A phenylalanine on a helix is the landmark of this site on the SCP2 domain-containing protein, with other hydrophobic side chains and several glutamates nearby. The binder was a nanobody, numbered here sequentially along its chain. All structures and binding effects were computed, not measured.

Target: MLTIEFPDDLISLSLYNVFNSRKDDKKFIKHAKDWNAKIVLHIEPFYPVTVIFEGSNIKFERKEYPEPDMKVKLHINTMLDIANERLNPFFAIEEGLMEIEGLGEDSGKIMRFYNIFVVSMQMIAQDPNVNYYEVNKDTR

Starting nanobody: QLQLVESGGGLVQAGGSMRLSCAASGTIFGMVMGWHRQAPGKQRELVAKILESRTDYDDSVKGRFTISRDNTKNTVYLQMNSLKVEDTAVYYCAARFVVSKTTVYWGQGTQVTVSS

Here is the predicted structure of the unmutated complex.
């Protein structure tokens, strides 16, 4: 069972909500569980955060970890284009719109990155059960 | 250690068609896949490459050859139509991780012979 620690900064909170929506998803669990890694994510123009995978625990820190296992950098517009399937993430890498360090020739890291980050954002963006009126109903 | 195995080569008459397959021993997800060929006495040259849905072709084969991939079978295809004698070569499958930007893996090759 995955534990995702609730963060105290806005960028990490956004990532928390994305990952928490998949907490019981077998495919997400498969790639996130038993991974030990520190992943710096810098979505410009916002501040960088570090996502920390510690086996069955995921936590966030508002800082750029100095020697991460992976560092991902992209502009928010690129991230939104990927999430809404307007841009393939591998095209983004090939064209330099998304910069990734620490992957090397490691298909395992590539698969984990894709299934944890990319798929999570795409699933949220394309969730057919999102109802704008129902979401706004309780905030009136 | 990704392994690539080509198949589908052989003898075909000029004007004919042939489909090559390249089966990978592991996931081709996140990889640039390609076909290269080497004619006798010539250097190996790129024929076609594919990254997801994006394809690129050598000018000599545009309109005649089509590269495609099936990620569920970890297989890449080269459909060759309107074959010419000058297409005669050993065809090699190649793969590289998009993030590394280097070609890491090669198949053993399959012979394609186009007779007049």
């Amino acid at each position: 069972m995955l534990t995702i620690e609730f963060p105290d900064d806005l960028i990490s909170l956004s990532l928390y909500n994305v990952f928490n929506s998949r907490k019981d998803d077998k495919k997400f669990i498969k790639h996130a569980k038993d991974w030990n890694a520190k992943i710096v994510l810098h979505i410009e123009p916002f501040y960088p955060v570090t996502v920390i995978f510690e086996g069955s625990n995921i936590k966030f820190e508002r800082k750029e970890y100095p020697e991460p296992d992976m560092k991902v950098k992209l502009h928010i517009n690129t991230m939104l284009d990927i999430a809404n399937e307007r841009l393939n993430p591998f095209f983004a890498i090939e064209e330099g719109l998304m910069e990734i360090e620490g992957l090397g020739e490691d298909s395992g890291k590539i698969m984990r990155f894709y299934n944890i980050f990319v798929v999570s954002m795409q699933m949220i963006a394309q969730d057919p059960n999102v109802n704008y009126y129902e979401v706004n109903k309780d905030t009136r | 250690q990704l392994q690539l195995v080509e198949s589908g080569g052989g003898l075909v008459q000029a004007g004919g068609s042939m489909r090559l397959s390249c089966a990978a021993s592991g996931t081709i997800f996140g990889m640039v896949m390609g076909w290269h060929r080497q004619a006798p006495g010539k250097q190996r040259e790129l024929v076609a490459k594919i990254l997801e849905s994006r394809t690129d072709y050598d000018d000599s084969v545009k309109g005649r050859f089509t590269i495609s991939r099936d990620n569920t079978k970890n297989t890449v295809y080269l459909q060759m139509n309107s074959l010419k004698v000058e297409d005669t070569a050993v065809y090699y499958c190649a793969a590289r991780f998009v993030v590394s930007k280097t070609t890491v893996y090669w198949g053993q090759g399959t012979q394609v012979t186009v007779s007049s």

That landmark, target Phe90, was contacted at the start by binder Phe29 in CDR1, Leu51 and Glu52 in CDR2, and Val98 in CDR3. Binder Arg96 and Lys101 formed salt bridges with target Glu94, and binder Arg54 with target Glu95. Each variant was made from and compared with the best design so far, the parent.

## Variant 1

With p.Phe29Tyr+p.Gly30Ser, the nanobody was predicted to bind far less strongly. Binder Phe29 had rested against target Phe90, Met111 and Tyr114, while Gly30 grazed target Phe90. Added hydroxyls may have suited this greasy patch poorly, but the variant could not be placed reliably.

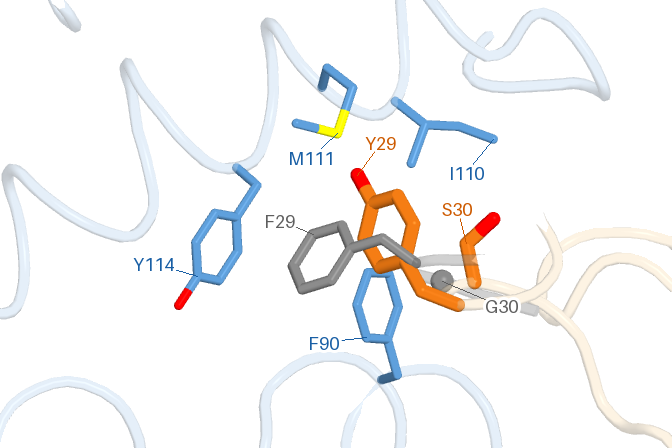
The p.Phe29Tyr+p.Gly30Ser replacements, old side chains gray and new orange, with target Phe90, Met111 and Tyr114 in blue. Here and below, any dashes link polar atoms that lie close in one sampled model; a bond that most other predictions lack is treated as absent in the text.

## Variant 2

For p.Leu51Ile+p.Val98Asn, modelled affinity diminished sharply. Both original side chains had leaned on target Phe90 and Glu94, and no dependable complex emerged afterwards. Isoleucine branches closer to the backbone and asparagine is polar, so either could have disturbed the packing.

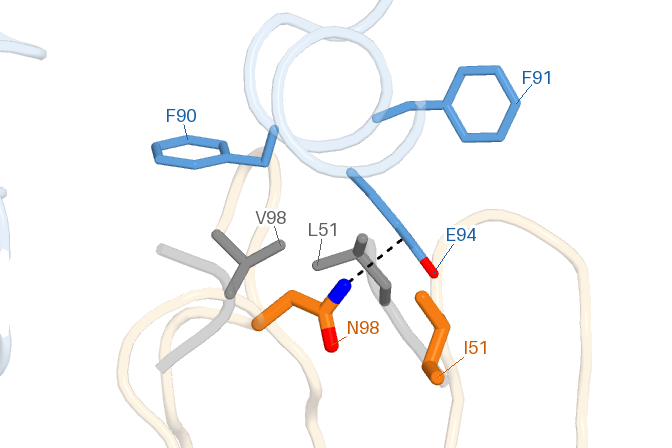
The p.Leu51Ile+p.Val98Asn replacements with target Phe90, Phe91 and Glu94.

## Variant 3

After p.Gly30Ile+p.Lys101Glu, predicted binding deteriorated severely, and the binding mode became uncertain. Isoleucine added bulk near target Phe90, while glutamate reversed a charge that had paired with target Glu94. Crowding and repulsion were both plausible.

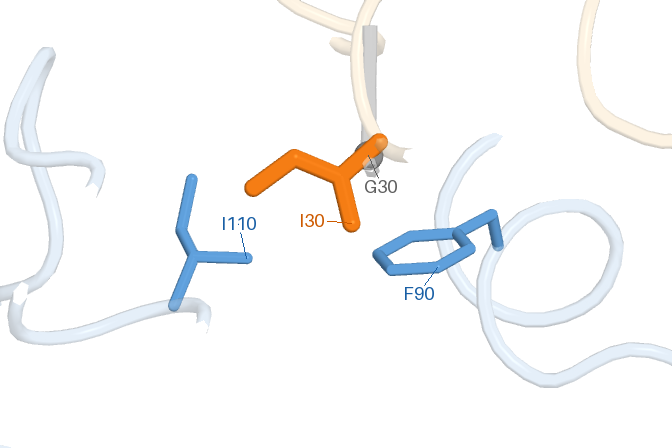
The p.Gly30Ile replacement, overlaid on the parent's pose, with target Phe90 and Ile110.

## Variant 4

The pair p.Val99Thr+p.Ser100Ala gave a better predicted binder and became the parent. In CDR3, Thr99 kept valine's contact with target Leu103, gave up target Ile93 and hydrogen-bonded to the backbone of target Gly104. Binder Ala100 touched target Glu105, as serine had.

Threonine is about valine's size but offers a hydroxyl to a loop backbone. That may have outweighed losing the Lys101 salt bridge and the contact of binder Glu52 with target Asn88, though alanine could also have helped.

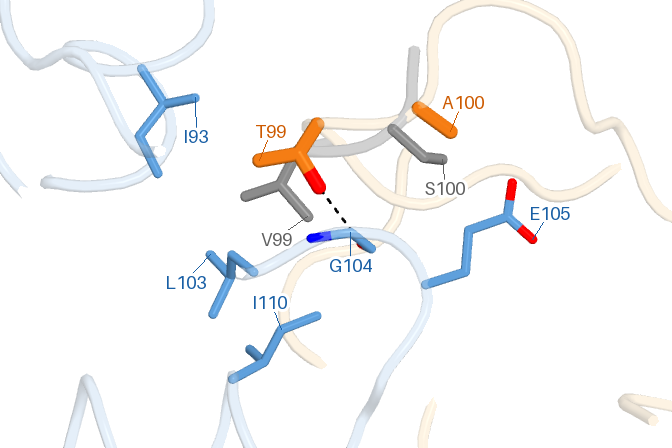
The p.Val99Thr+p.Ser100Ala replacements with target Ile93, Leu103, Gly104 and Glu105.

## Variant 5

With p.Gly30Tyr+p.Arg96Tyr, computed affinity went down. Binder Tyr30 reached target Phe90, Ile110 and Met111, but Tyr96 found no stable partner in place of the salt bridge to target Glu94. Binder Glu52 also left target Phe90. The added aromatic packing apparently did not cover the losses.

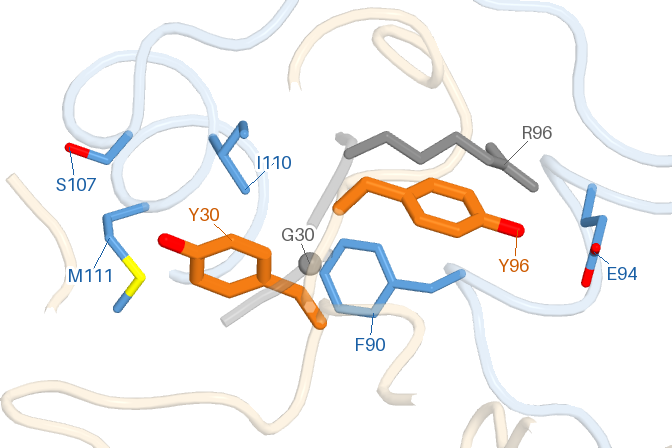
The p.Gly30Tyr+p.Arg96Tyr replacements with target Phe90, Glu94, Ile110 and Met111.

## Variant 6

Given p.Leu51Tyr+p.Tyr105Arg, the nanobody was expected to bind much less strongly, and its placement was unresolved. Binder Leu51 had sat against target Phe90, Phe91 and Glu94, where a ring may not have fitted. Binder Tyr105 had only brushed target Glu105, but its replacement could have contributed.

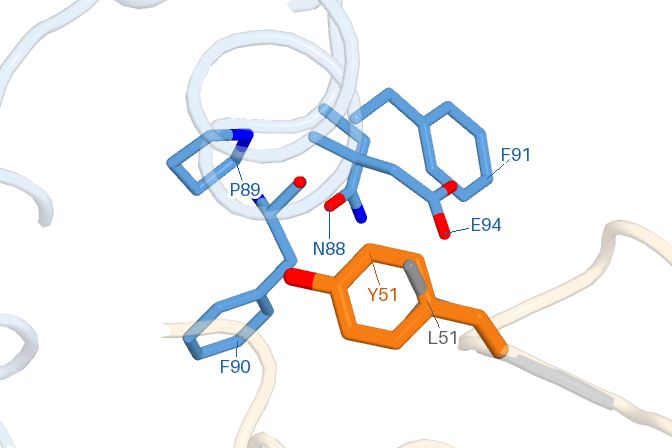
The p.Leu51Tyr replacement, superimposed on the parent's pose, with target Phe90, Phe91 and Glu94.

## Variant 7

For p.Glu52Tyr+p.Thr99Val, predicted affinity was greatly diminished, with no trustworthy pose. Restoring valine removed the hydroxyl beside target Gly104. However, the starting design had docked with valine, which cast suspicion on tyrosine's bulk against target Phe90 and Phe91.

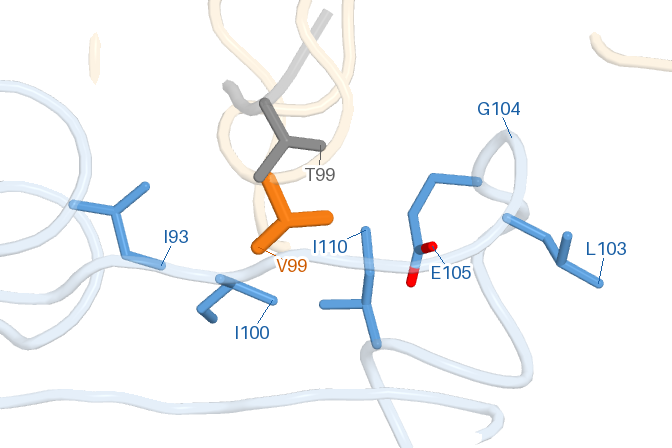
The p.Thr99Val replacement with target Ile93, Leu103 and Gly104.

## Variant 8

After p.Arg54Tyr+p.Ala100His, modelled binding held about steady, and the parent was kept. Binder Tyr54 retained target Phe91 and traded the salt bridge to target Glu95 for contact with target Asn88. Binder His100 touched target Gly104 as well as Glu105. New packing may have balanced the lost charge pair and contacts shed elsewhere.

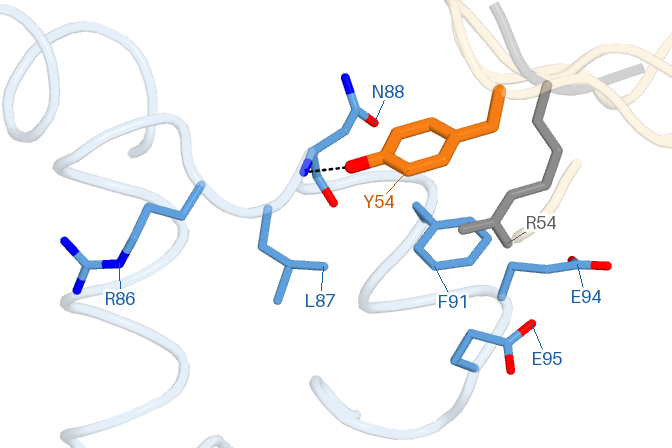
The p.Arg54Tyr replacement with target Asn88, Phe91 and Glu95.

## Variant 9

The pair p.Leu51Ala+p.Arg96Leu gave a far poorer predicted binder that settled into no clear orientation. Alanine shortened a side chain lying against target Phe90 and Phe91, and leucine removed a charge facing target Glu94. Either loss might have been responsible.

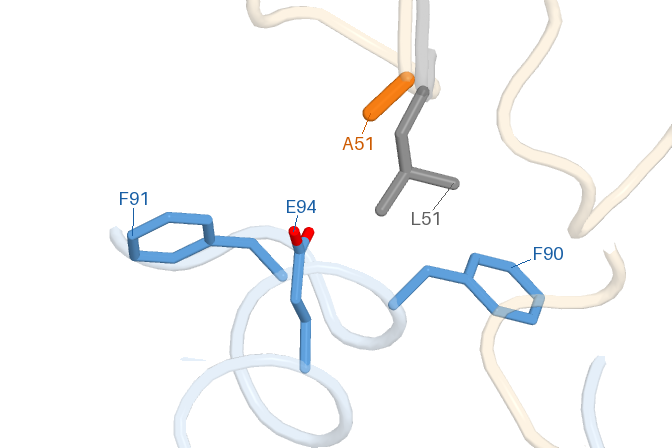
The p.Leu51Ala replacement with target Phe90, Phe91 and Glu94.

## Variant 10

With p.Glu52Leu+p.Ala100Arg, computed affinity fell steeply. Binder Leu52 kept target Phe90 but exchanged target Phe91 for Pro89 and Tyr114. Binder Arg100 touched target Glu105 without a salt bridge. CDR2 seemed to have shifted unfavorably: Leu51 lost target Glu94 and Arg54 lost target Glu95, although binder Lys49 gained a bridge to target Glu94.

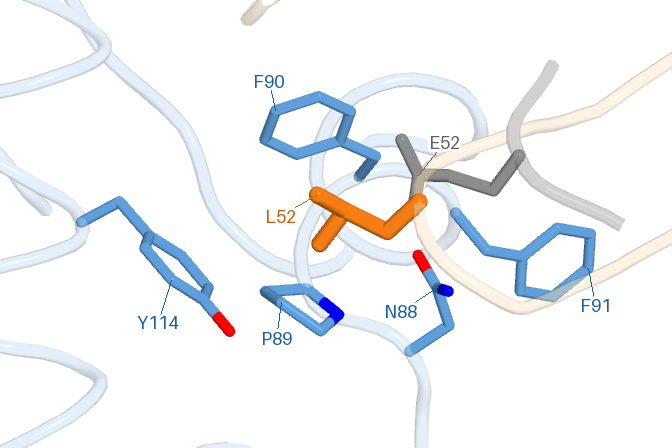
The p.Glu52Leu replacement with target Pro89, Phe90, Phe91 and Tyr114.

## Variant 11

Carrying p.Thr27Gln+p.Val98Trp, the nanobody was predicted to bind far more weakly and could not be positioned convincingly. Binder Thr27 had only skimmed target Ser107, whereas Val98 had nestled against target Phe90 and Ile93. An oversized tryptophan seemed the likelier problem.

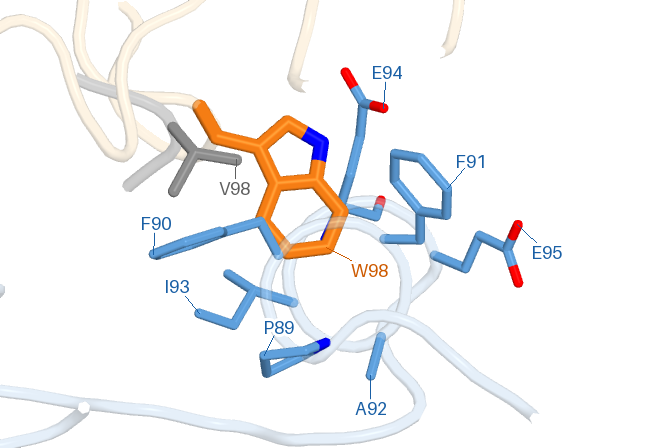
The p.Val98Trp replacement, overlaid on the parent's pose, with target Phe90, Ile93 and Glu94.

## Variant 12

For p.Thr102Asp+p.Val104Ile, modelled affinity improved, and both replacements were carried forward. Neither CDR3 position held a steady target contact before or after. Their neighbors gained packing, however: Thr99 with target Ile93, Ala100 with target Gly104, and Tyr105 with target Glu105. The pair may have helped the loop seat more closely.

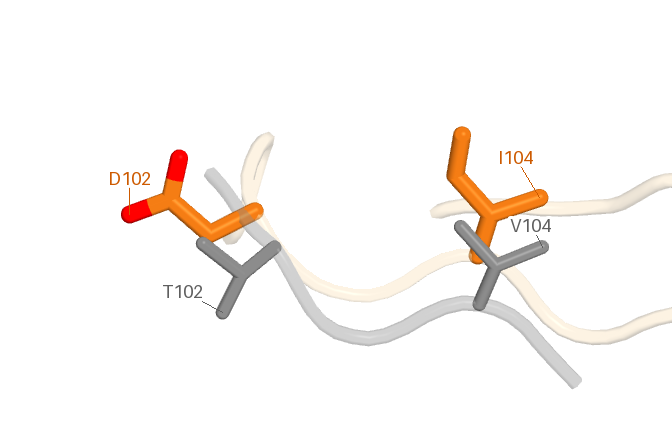
The p.Thr102Asp+p.Val104Ile replacements, with no target residue near enough to draw.

## Variant 13

After p.Glu52Leu+p.Ala100Thr, predicted binding deteriorated badly. Binder Leu52 touched target Asn88, Phe90 and Phe91, just as glutamate did in this parent. Binder Thr100 and Thr103 both lost target Glu105, including Thr103's hydrogen bond, and Phe29 lost target Tyr114. That hydrogen bond had also vanished in variant 10, but both variants changed positions 52 and 100 together, leaving the cause open.

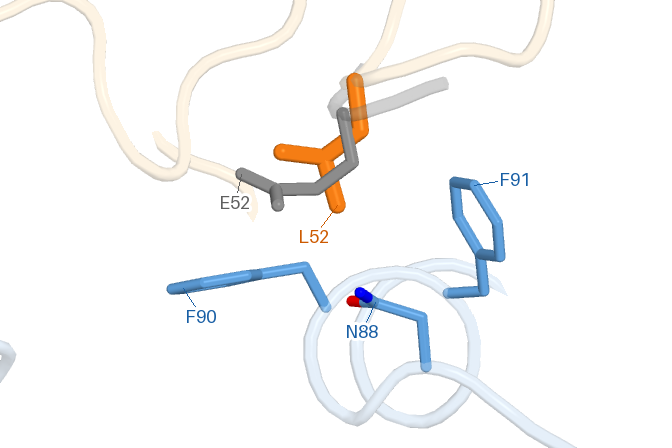
The p.Glu52Leu replacement with target Asn88, Phe90 and Phe91.

## Variant 14

The pair p.Ile28Leu+p.Ser53Thr made a better predicted binder and became the parent. Binder position 28, in CDR1, still had no lasting target contact, and position 53, in CDR2, still only grazed target Phe91. The contacts did not explain the gain.

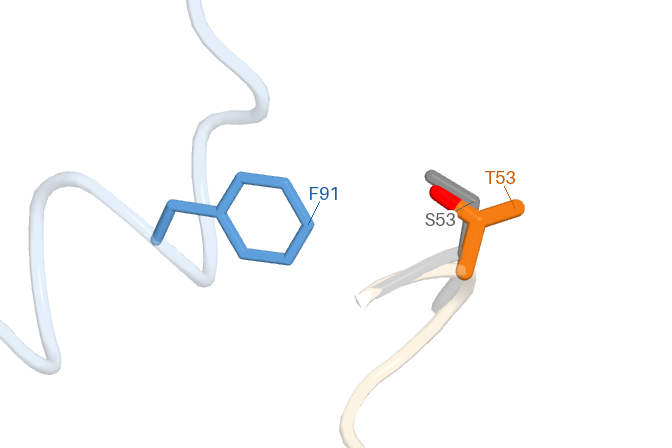
The p.Ser53Thr replacement with target Phe91.

## Variant 15

With p.Phe29Trp+p.Tyr105Glu, computed affinity dropped sharply. Binder Trp29 kept phenylalanine's contacts with target Phe90, Ile110, Met111 and Tyr114. Binder Tyr105 had by now hydrogen-bonded to target Glu105, and its replacement put a like charge there instead. Repulsion was a reasonable explanation, though the larger ring may also have cost something.

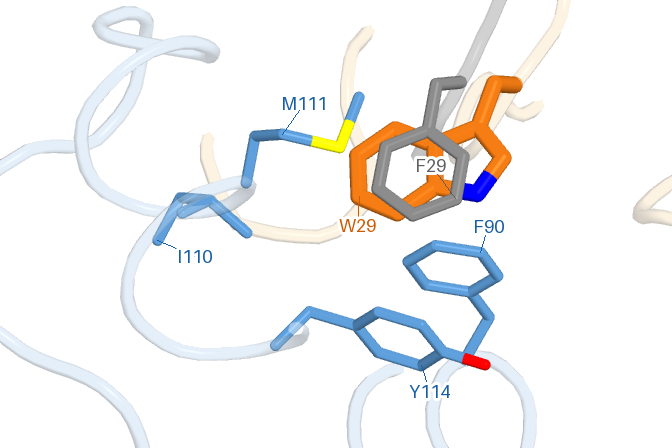
The p.Phe29Trp replacement with target Phe90, Ile110, Met111 and Tyr114.

## Variant 16

Given p.Phe29Tyr+p.Tyr105Ile, the nanobody was expected to bind much less strongly. Binder Tyr29 lost target Ile110, and Ile105 kept neither the packing nor the hydrogen bond with target Glu105. Binder Phe97 gained target Ser107, evidently too little to compensate. No charge was added this time, suggesting that binder Phe29, Tyr105 or both mattered in their own right.

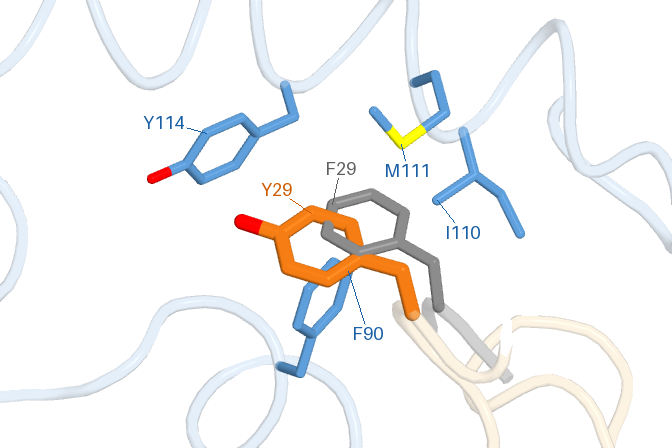
The p.Phe29Tyr replacement with target Phe90, Ile110, Met111 and Tyr114.

## Variant 17

For p.Leu51Trp+p.Thr99Tyr, modelled affinity diminished drastically, leaving no credible arrangement to inspect. Large rings replaced the leucine beside target Phe90 and Phe91 and the threonine bonded to target Gly104. Probably one or both lacked room.

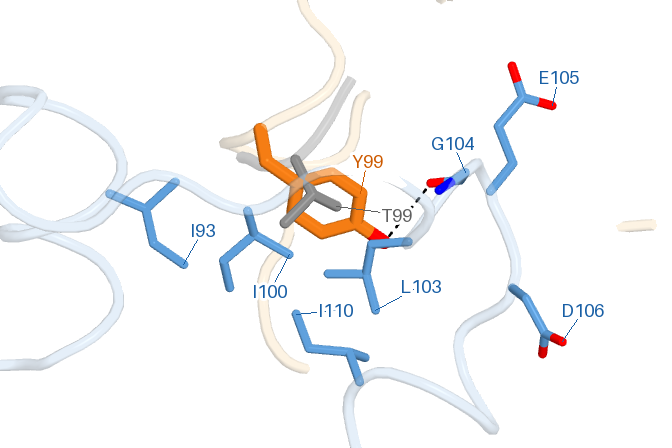
The p.Thr99Tyr replacement with target Ile93, Leu103 and Gly104.

## Variant 18

After p.Thr53Met+p.Arg96Asn, predicted binding deteriorated. Neither new side chain engaged the target steadily. Binder Thr53 had been marginal, so losing the Arg96 salt bridge to target Glu94 was the likelier cause, consistent with variants 5 and 9.

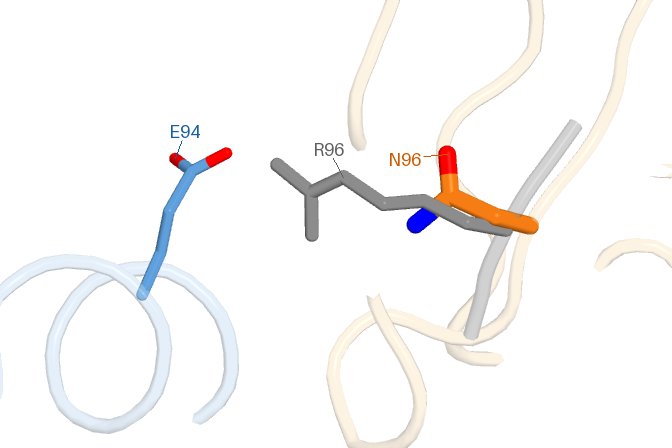
The p.Arg96Asn replacement with target Glu94.

## The resulting design

Variant 14 was the best overall, carrying p.Ile28Leu+p.Ser53Thr+p.Val99Thr+p.Ser100Ala+p.Thr102Asp+p.Val104Ile. It was predicted to bind far better than the start, with a confidently modelled interface.

Final nanobody: QLQLVESGGGLVQAGGSMRLSCAASGTLFGMVMGWHRQAPGKQRELVAKILETRTDYDDSVKGRFTISRDNTKNTVYLQMNSLKVEDTAVYYCAARFVTAKDTIYWGQGTQVTVSS

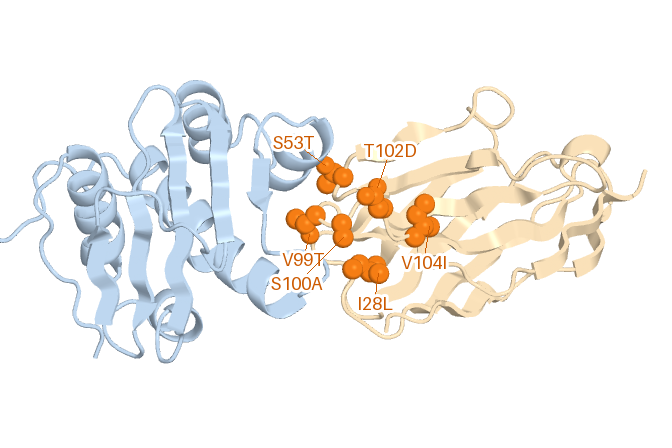
The final complex, with the target pale blue, the binder pale orange and side chains differing from the start as orange spheres.

Because replacements came in pairs, preferences at single positions remained inferences. The predictions favored closely fitted hydrophobic side chains around target Phe90: binder Phe29, Leu51 and Val98, with Glu52 retained alongside. They favored a positive Arg96 opposite target Glu94, and a compact, hydrogen-bonding Thr99 beside target Gly104. At target Glu105, binder Phe97 and Ala100 supplied packing, while Thr103 and Tyr105 added hydrogen bonds. Binder positions 54 and 100 tolerated tyrosine and histidine together.

Predicted gains came from replacements of similar size in or beside the contacting loops. The predictions argued against large rings at binder positions 51, 98 and 99, added bulk at Gly30, removal of Arg96, and new negative charges facing target Glu94 or Glu105.